# Side-chain choices in a nanobody against a DUF1877 protein

The target is a DUF1877 domain-containing protein from Luteibacter: MSMIGYFRRLNPATAQLAMTDAASADHLFTGSGAEGELDVDKAWHAIHFVLNGEPWPNPGLLSQVVFGGEPFGDDLGYGPARHLDPMTVKAIAEELRDIDPDAIVAAVDLSRLDDAEIYSGEWAANGDGSRRYIKDNLRALCTFYATAAARDEAVVAWLG

The starting binder is a 115-residue nanobody (VHH): QVQLVESGGALVQPGGSLRLSCAASGFTFTPLIERWYRQAPGKEREWVAGMLVGGDLTSYEDSVKGRFTISRDDARNTVYLQMNSLKPEDTAVYYCNVYTGEDYWGQGTQVTVSS

A model of the two together, with the target as the first chain:
Amino acid sequence: MSMIGYFRRLNPATAQLAMTDAASADHLFTGSGAEGELDVDKAWHAIHFVLNGEPWPNPGLLSQVVFGGEPFGDDLGYGPARHLDPMTVKAIAEELRDIDPDAIVAAVDLSRLDDAEIYSGEWAANGDGSRRYIKDNLRALCTFYATAAARDEAVVAWLG
Amino acid sequence: QVQLVESGGALVQPGGSLRLSCAASGFTFTPLIERWYRQAPGKEREWVAGMLVGGDLTSYEDSVKGRFTISRDDARNTVYLQMNSLKPEDTAVYYCNVYTGEDYWGQGTQVTVSS
């Protein structure tokens, strides 16, 4: 079964309601392509590794891109949804502004992703296909955070 | 309150096996990631193994691949580290870590591998 990385930008009031009212939250976690929703497919773990140099969360701000946020609601199978407030979203967007997805992905040694057991594997085997896949999704995610920050929005992230 | 209680640390001979346990309680939300770290005398705490709680995704530090296995018992809310083919360099205090958006740590359990 695939693990897909989902992100949704929301105005702060809607996000706060989702955190406190399960009925209000039901429509957020569908992966349906709702307004303000982005999925990065299976690239989320590789994106984390490329930004941070390690497979799992660390205290740095770039770790919060994929794994950050305050948990809320029920387990969705791969953990609960997580909420990033507008101040954190702006800080992330600022950090990502200095990232060139082309350059950072071109510099990565794809065998290190396989050595670190990054989901879903076979990164080195797919060569430039892997680089394009990671780069395109990282660029989309950078644009997503920039949009959310510019609009003073919160972000909800989940694995589906 | 959140509690992580490690157990199972012991003195074992090289080549032996040992299973560590970490019993978790007091969490409001399902953890995202559960991990084991270790700290040998005079060294920094270092990551050993990790797993995504809801998936089949695990990863290991290079020196323990093939020898150590992280696993979980959902019913007991307990995470395990099965350690096989133990070596003297595996001697350390082993710490359980749970990540929810922030890190929670146990107090550690001592593993000593010596003749």
């Amino acid at each position: 079964m695939s693990m897909i990385g989902y992100f949704r930008r929301l105005n702060p009031a809607t996000a706060q309601l989702a955190m406190t009212d399960a009925a209000s939250a039901d429509h957020l976690f569908t992966g349906s392509g709702a307004e303000g929703e982005l999925d990065v497919d299976k690239a989320w773990h590789a994106i984390h590794f490329v930004l941070n140099g390690e497979p799992w969360p660390n205290p740095g701000l770039l770790s919060q891109v994929v794994f950050g946020g305050e948990p809320f609601g029920d387990d969705l199978g791969y953990g609960p949804a997580r909420h990033l407030d507008p101040m954190t979203v702006k800080a992330i967007a600022e950090e990502l502004r200095d990232i060139d997805p082309d350059a950072i992905v071109a510099a990565v040694d794809l065998s290190r992703l396989d050595d670190a057991e990054i989901y879903s594997g076979e990164w080195a085997a797919n060569g430039d296909g892997s680089r394009r896949y990671i780069k395109d999704n990282l660029r989309a995610l950078c644009t997503f955070y920039a949009t959310a920050a510019a609009r003073d929005e919160a972000v909800v992230a989940w694995l589906g | 309150q959140v509690q992580l209680v490690e157990s199972g640390g012991a003195l074992v001979q090289p080549g032996g096996s040992l299973r560590l346990s970490c019993a978790a309680s007091g969490f409001t939300f399902t953890p995202l990631i559960e991990r084991w770290y270790r700290q040998a005398p005079g060294k920094e705490r270092e990551w050993v193994a990790g797993m995504l709680v809801g998936g089949d995704l695990t990863s290991y530090e290079d020196s323990v691949k093939g020898r150590f296995t992280i696993s979980r018992d959902d019913a007991r809310n307990t995470v395990y580290l099965q350690m096989n083919s133990l070596k003297p360099e595996d001697t350390a205090v082993y710490y359980c870590n749970v990540y929810t958006g922030e890190d929670y740590w146990g107090q550690g359990t001592q593993v000593t591998v010596s003749s």

Residues are numbered sequentially along each chain, without an antibody numbering scheme. Every structure and binding outcome here is computed rather than measured.

The target's site draws on helices (including W44, H45 and F67), strands (R82 and L159) and loops (including M3, W56, P57, P71, Y78, E117 and Y119). Each step mutates the baseline, meaning the best design so far, and is compared with it.

## Step 1: L57N

Binder L57, in CDR2, rests against target M3, H45, W56 and Y119. What happens when it becomes asparagine?

Prediction: The mutation is predicted to diminish binding sharply, so the baseline stays. No reliable bound pose emerges. A polar amide is probably a poor substitute for leucine among these largely nonpolar and aromatic neighbors.

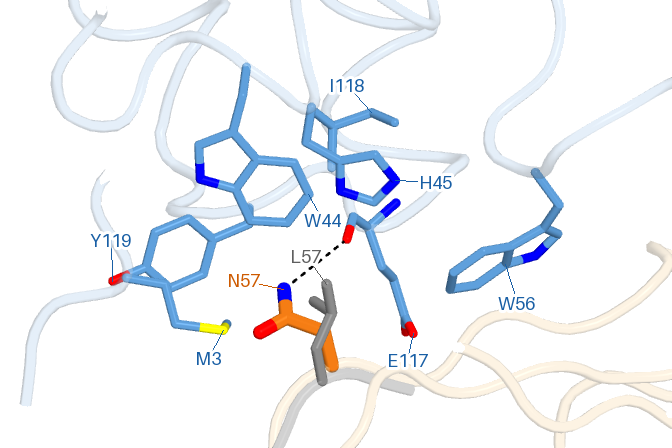
L57N beside target M3, H45, W56 and Y119, with the old side chain gray, the new one orange and target residues blue. Throughout, dashed lines are the polar contacts of just the one model drawn; the discussion ignores those that don't recur across predictions.

## Step 2: G50L

Binder G50, in CDR2, only grazes target W56. How does leucine fare here?

Prediction: Leucine is predicted to diminish binding greatly and is dropped. It packs against target W56, but binder R35 loses both its contact with that ring and its hydrogen bond to the target's P57 backbone. Binder I33 also leaves target F67, although binder S59 gains a hydrogen bond to target E117. The added bulk seems to displace its neighbors.

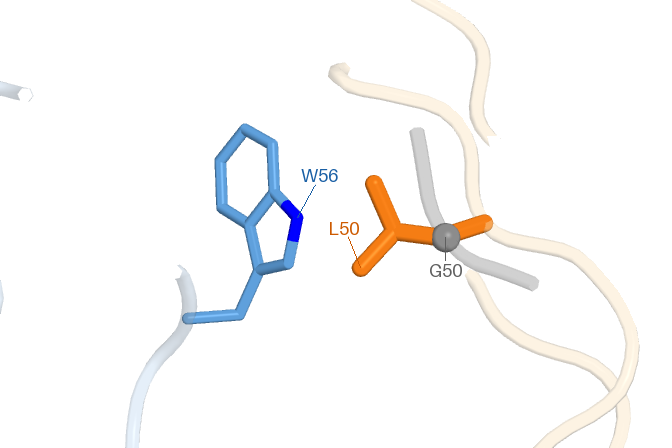
G50L beside target W56.

## Step 3: G50D

What if the same glycine, at the edge of target W56, becomes aspartate?

Prediction: This too is predicted to diminish binding severely, and glycine stays. The nanobody cannot be placed with confidence. Crowding may again contribute, along with the cost of burying a charge.

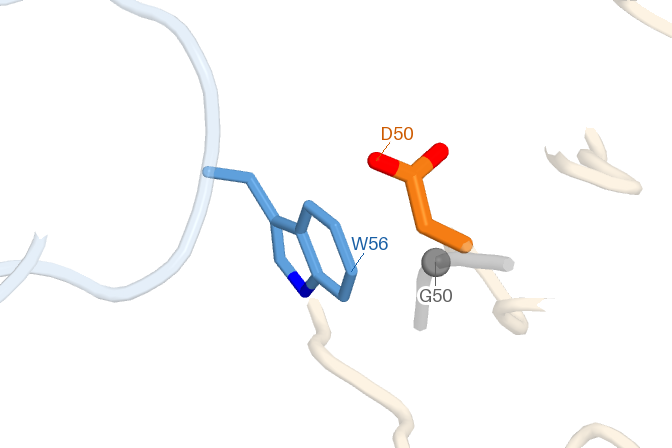
G50D beside target W56.

## Step 4: L32S and G54N

Binder L32, in CDR1, lies against target F67 and R82, while G54, in CDR2, brushes target G77 and Y78. What do serine and asparagine, respectively, do here?

Prediction: Together they are predicted to diminish binding greatly, and neither is kept. The bound arrangement is uncertain. Losing leucine's nonpolar surface is a plausible cause, but the two effects cannot be separated.

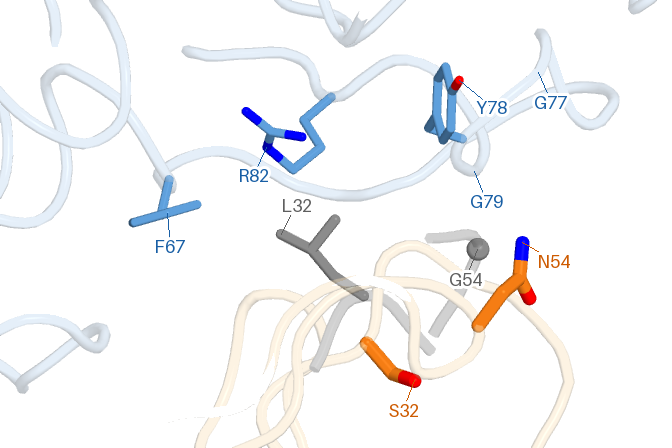
L32S and G54N with target F67, G77, Y78 and R82.

## Step 5: F29Y and L52K

Binder F29, in CDR1, contacts target P71 and F72, and L52, in CDR2, contacts target M3, W56 and L159. How do tyrosine at 29 and lysine at 52 compare?

Prediction: The baseline holds, as the pair is predicted to diminish binding sharply. No dependable pose is found. Lysine's charge in a hydrophobic patch is the likelier problem, though neither mutation is tested alone.

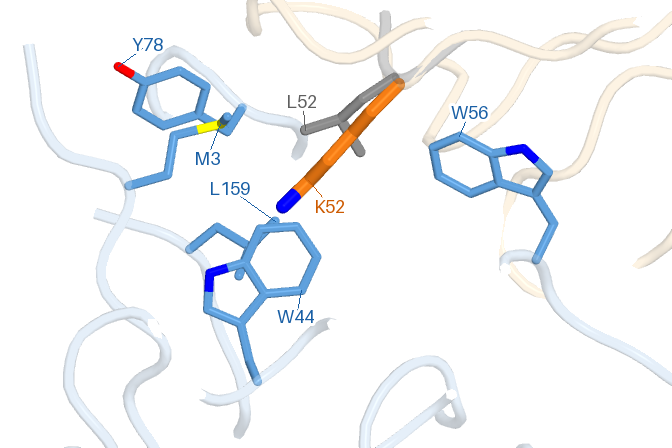
L52K, overlaid on the baseline's pose, with target M3, W56 and L159.

## Step 6: L57F

Binder L57 sits among target M3, H45, W56 and Y119. What is the effect of phenylalanine?

Prediction: It is predicted to diminish binding greatly, so leucine remains. The ring keeps those partners and adds target E117 and I118, while binder E102 ends up near the like-charged target E70. The larger side chain may shift the nanobody unfavorably, so extra contacts need not mean a better fit.

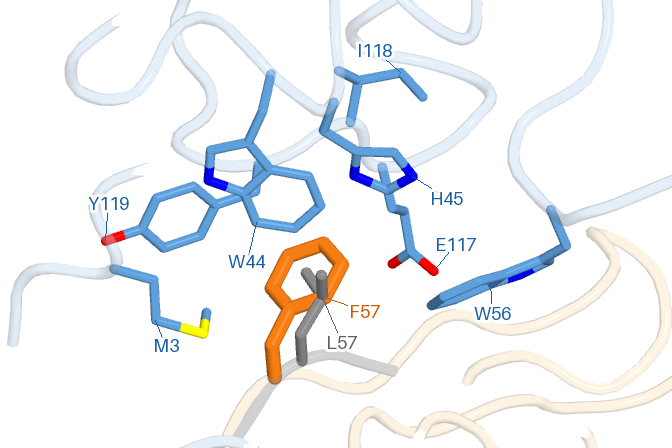
L57F with target M3, H45, W56, E117, I118 and Y119.

## Step 7: I33E and G54L

Binder I33, in CDR1, nestles against target W56, P57 and F67, and binder G54 skims target G77 and Y78. What follows from glutamate at 33 and leucine at 54?

Prediction: The combination is predicted to diminish binding severely and is discarded. It yields no convincing complex. A carboxylate among nonpolar rings is probably costly, although the leucine may contribute too.

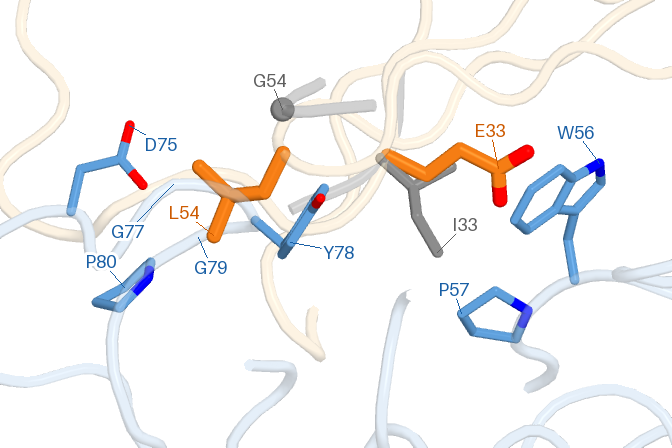
I33E and G54L, overlaid on the baseline's pose, with target W56, P57, G77 and Y78.

## Step 8: G50E

Binder G50 has only glancing contact with target W56. What does glutamate, longer than aspartate, do there?

Prediction: Glutamate is also predicted to diminish binding greatly, leaving the baseline unchanged. Its pose is unresolved. With both nonpolar and acidic replacements faring poorly, lack of room is the simplest inference.

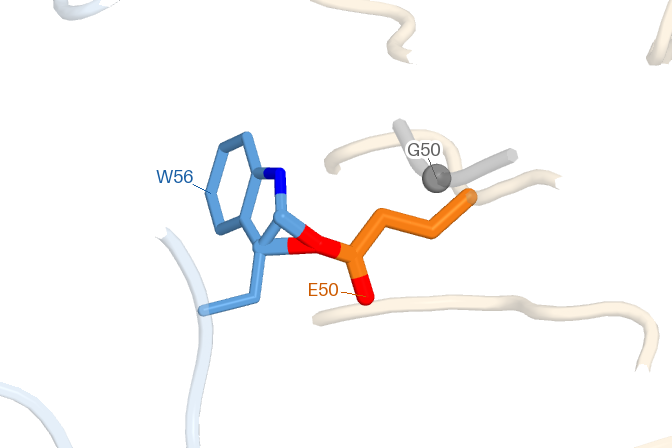
G50E beside target W56.

## Step 9: L57V and S59Q

Binder L57 meets target M3, H45, W56 and Y119. Its CDR2 neighbor S59 hydrogen-bonds to target W56 and touches target E117. How do valine at 57 and glutamine at 59 perform?

Prediction: They are predicted to diminish binding sharply and are set aside. No trustworthy pose results. Valine may reach too little of the patch, or glutamine may be too long to preserve serine's hydrogen bond.

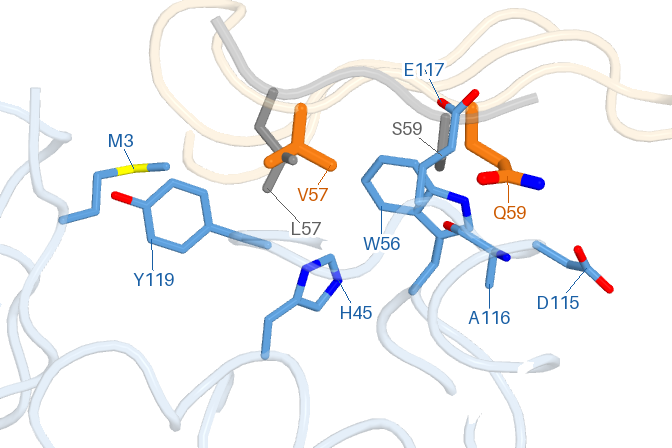
L57V and S59Q with target M3, H45, W56, E117 and Y119.

## Step 10: F29S

The ring of binder F29 leans on target P71 and F72. What happens when serine replaces it?

Prediction: Serine is predicted to boost binding and enters the baseline. It retains contact with target P71 but not F72. The contacts do not explain the gain, though they suggest the ring is dispensable.

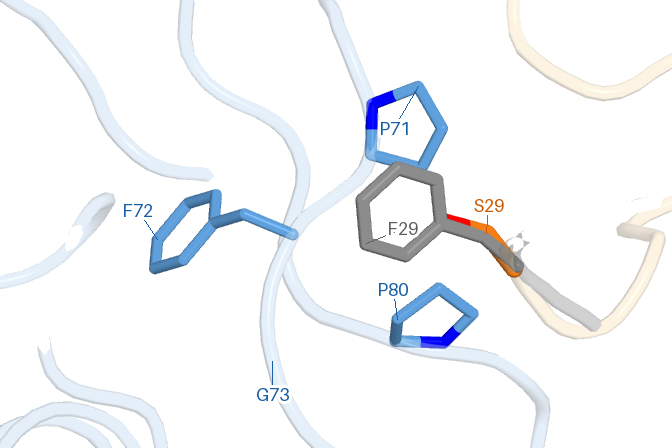
F29S with target P71, F72 and P80.

## Step 11: G55S

Binder G55, in CDR2, scarcely reaches target M3 and Y78. How does serine compare?

Prediction: G55S is predicted to boost binding and is carried forward with F29S. Serine now packs against both target residues, probably filling a small gap without crowding the loop.

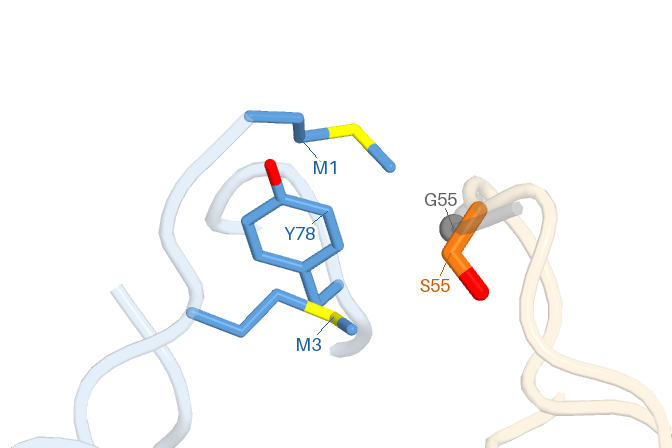
G55S with target M3 and Y78.

## Step 12: T30N and Y99F

Binder T30, in CDR1, brushes target D75 and P80. Binder Y99, in CDR3, rests on target P57 and F67 and hydrogen-bonds to the latter's backbone. What do asparagine at 30 and phenylalanine at 99 bring?

Prediction: The pair is predicted to diminish binding and is not kept. Binder N30 gains a hydrogen bond to target D75, while F99 preserves tyrosine's packing but lacks the hydroxyl for the backbone bond. That loss may outweigh the gain, though neither mutation is isolated.

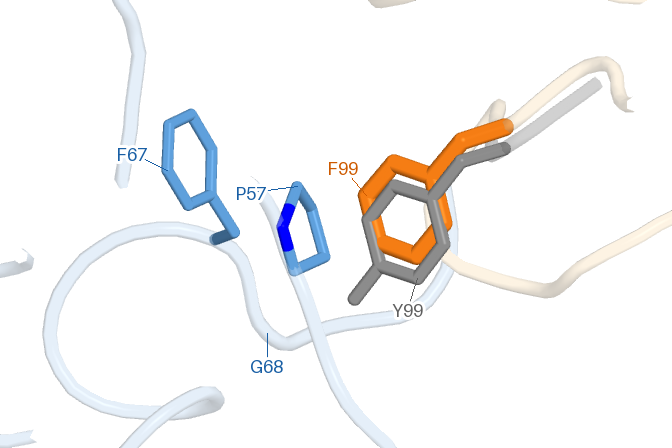
Y99F with target P57, F67 and G68.

## Step 13: S29H and T100I

In the current model, binder S29 only grazes target P80, and T100, in CDR3, lightly touches target G69, P71 and R82. What if they become histidine and isoleucine?

Prediction: These mutations are predicted to boost binding, and both join the baseline. Binder H29 lies against target P71 and F72, and I100 against target P71, P80 and R82. Binder T30 and L52 also gain contacts with target D75 and W44, respectively. Fuller packing around target P71 may explain the gain, but the credit belongs to the pair.

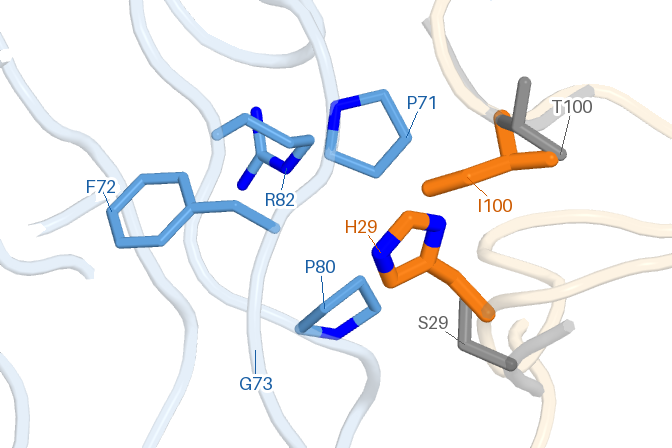
S29H and T100I with target P71, F72, P80 and R82.

## Step 14: G54L

Binder G54 just reaches target G77 and Y78. What does leucine do here on its own?

Prediction: Glycine stays, because leucine is predicted to diminish binding. It packs against target Y78, and binder H29 gains target P80. However, binder T30, L32 and L52 lose their respective contacts with target D75, F67 and W44. The loop may need glycine's small size or backbone freedom.

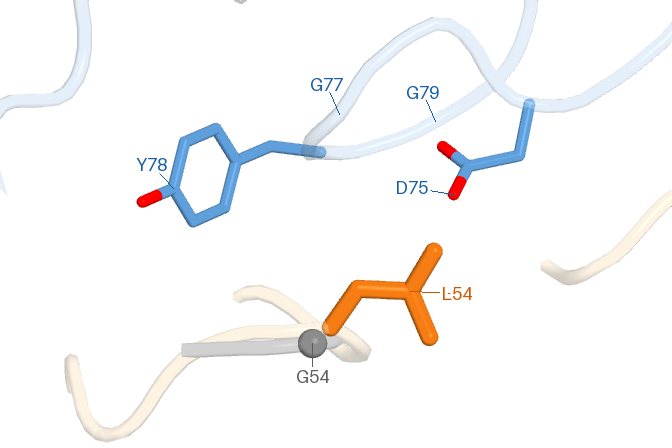
G54L with target D75, G77 and Y78.

## Step 15: R35I and G101Y

Binder R35, in CDR1, lies against target W56 and hydrogen-bonds to the target's P57 backbone. Binder G101, in CDR3, skims target G69 and P71. How do isoleucine at 35 and tyrosine at 101 fare?

Prediction: They are predicted to diminish binding greatly and are dropped. Binder I35 still touches target W56 but cannot make arginine's hydrogen bond, and Y101 meets target G69 and E70. Among other shifts, binder L52 loses target W44 and W56. The missing bond, tyrosine's bulk or both could be responsible.

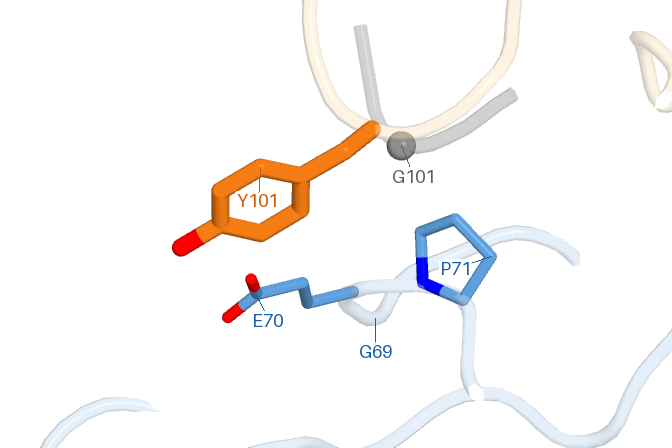
G101Y with target G69, E70 and P71.

## Step 16: R35V and T58G

Binder R35 engages target W56 and P57, whereas T58, in CDR2, hardly contacts target E117. What results from valine at 35 and glycine at 58?

Prediction: This pair is predicted to diminish binding severely, so the baseline stands. Valine keeps the contact with target W56 without the bond to P57, and G58 remains peripheral. Binder T30, S55 and L57 lose target D75, M3 and H45, respectively. Both replacements of R35 remove the same bond, which suggests it matters, though each comes with another mutation.

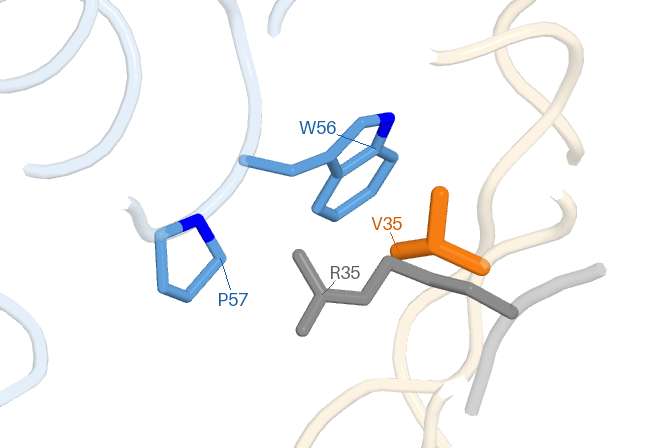
R35V with target W56 and P57.

## Step 17: G50V and Y99M

Binder G50 grazes target W56, while binder Y99 contacts target P57 and F67 and bonds to the F67 backbone. What happens with valine at 50 and methionine at 99?

Prediction: The two are predicted to diminish binding sharply, and neither is retained. Valine packs against target W56, while methionine keeps only target P57. Binder I33, R35 and L57 lose target F67, W56 and H45, respectively. The resemblance to G50L suggests crowding, perhaps compounded by losing tyrosine's ring and hydroxyl.

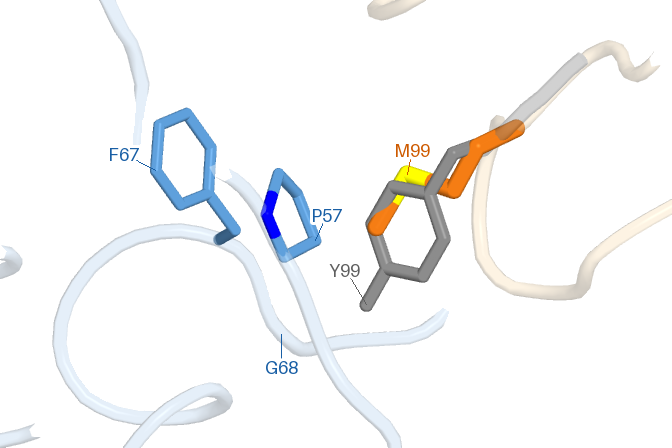
Y99M with target P57, F67 and G68.

## The resulting design

The best design comes from step 13 and is predicted to bind far better than the start. It carries F29H (by way of serine), G55S and T100I, and its interface is modelled with confidence.

Its sequence is: QVQLVESGGALVQPGGSLRLSCAASGFTHTPLIERWYRQAPGKEREWVAGMLVGSDLTSYEDSVKGRFTISRDDARNTVYLQMNSLKPEDTAVYYCNVYIGEDYWGQGTQVTVSS

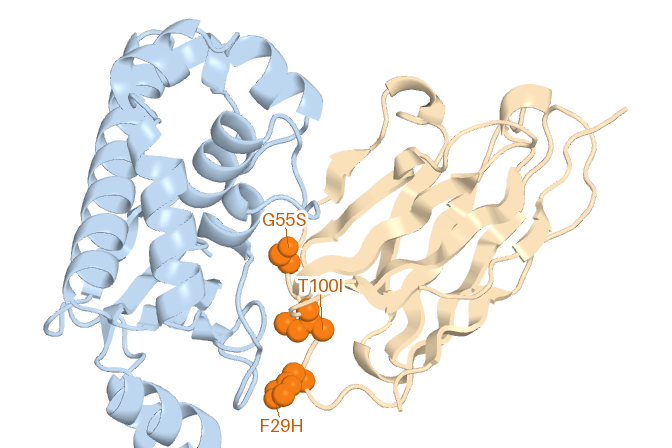
The whole final complex, with the target pale blue, the binder pale orange and side chains that differ from the start as orange spheres.

## What this target wants

The predictions favor a closely fitted hydrophobic center, with binder L32, I33, W47, L52 and L57 covering the surface around target M3, W56 and F67. Leucine is preferred at 57 over both asparagine and phenylalanine.

The favored designs also keep hydrogen bonds from binder R35 and Y99 to the target backbone at P57 and F67, and from binder S59 to target W56, although these positions are changed only in pairs. Bonds from binder K65 and the Y60 backbone to target D115 and E117, respectively, go untested.

Predicted gains lie around this center: a small serine at binder position 55, and histidine at 29 together with isoleucine at 100 near target P71. The predictions argue against replacing binder G50, putting leucine at 54, introducing polar or charged groups into the hydrophobic center, or adding contacts at the expense of those already in place.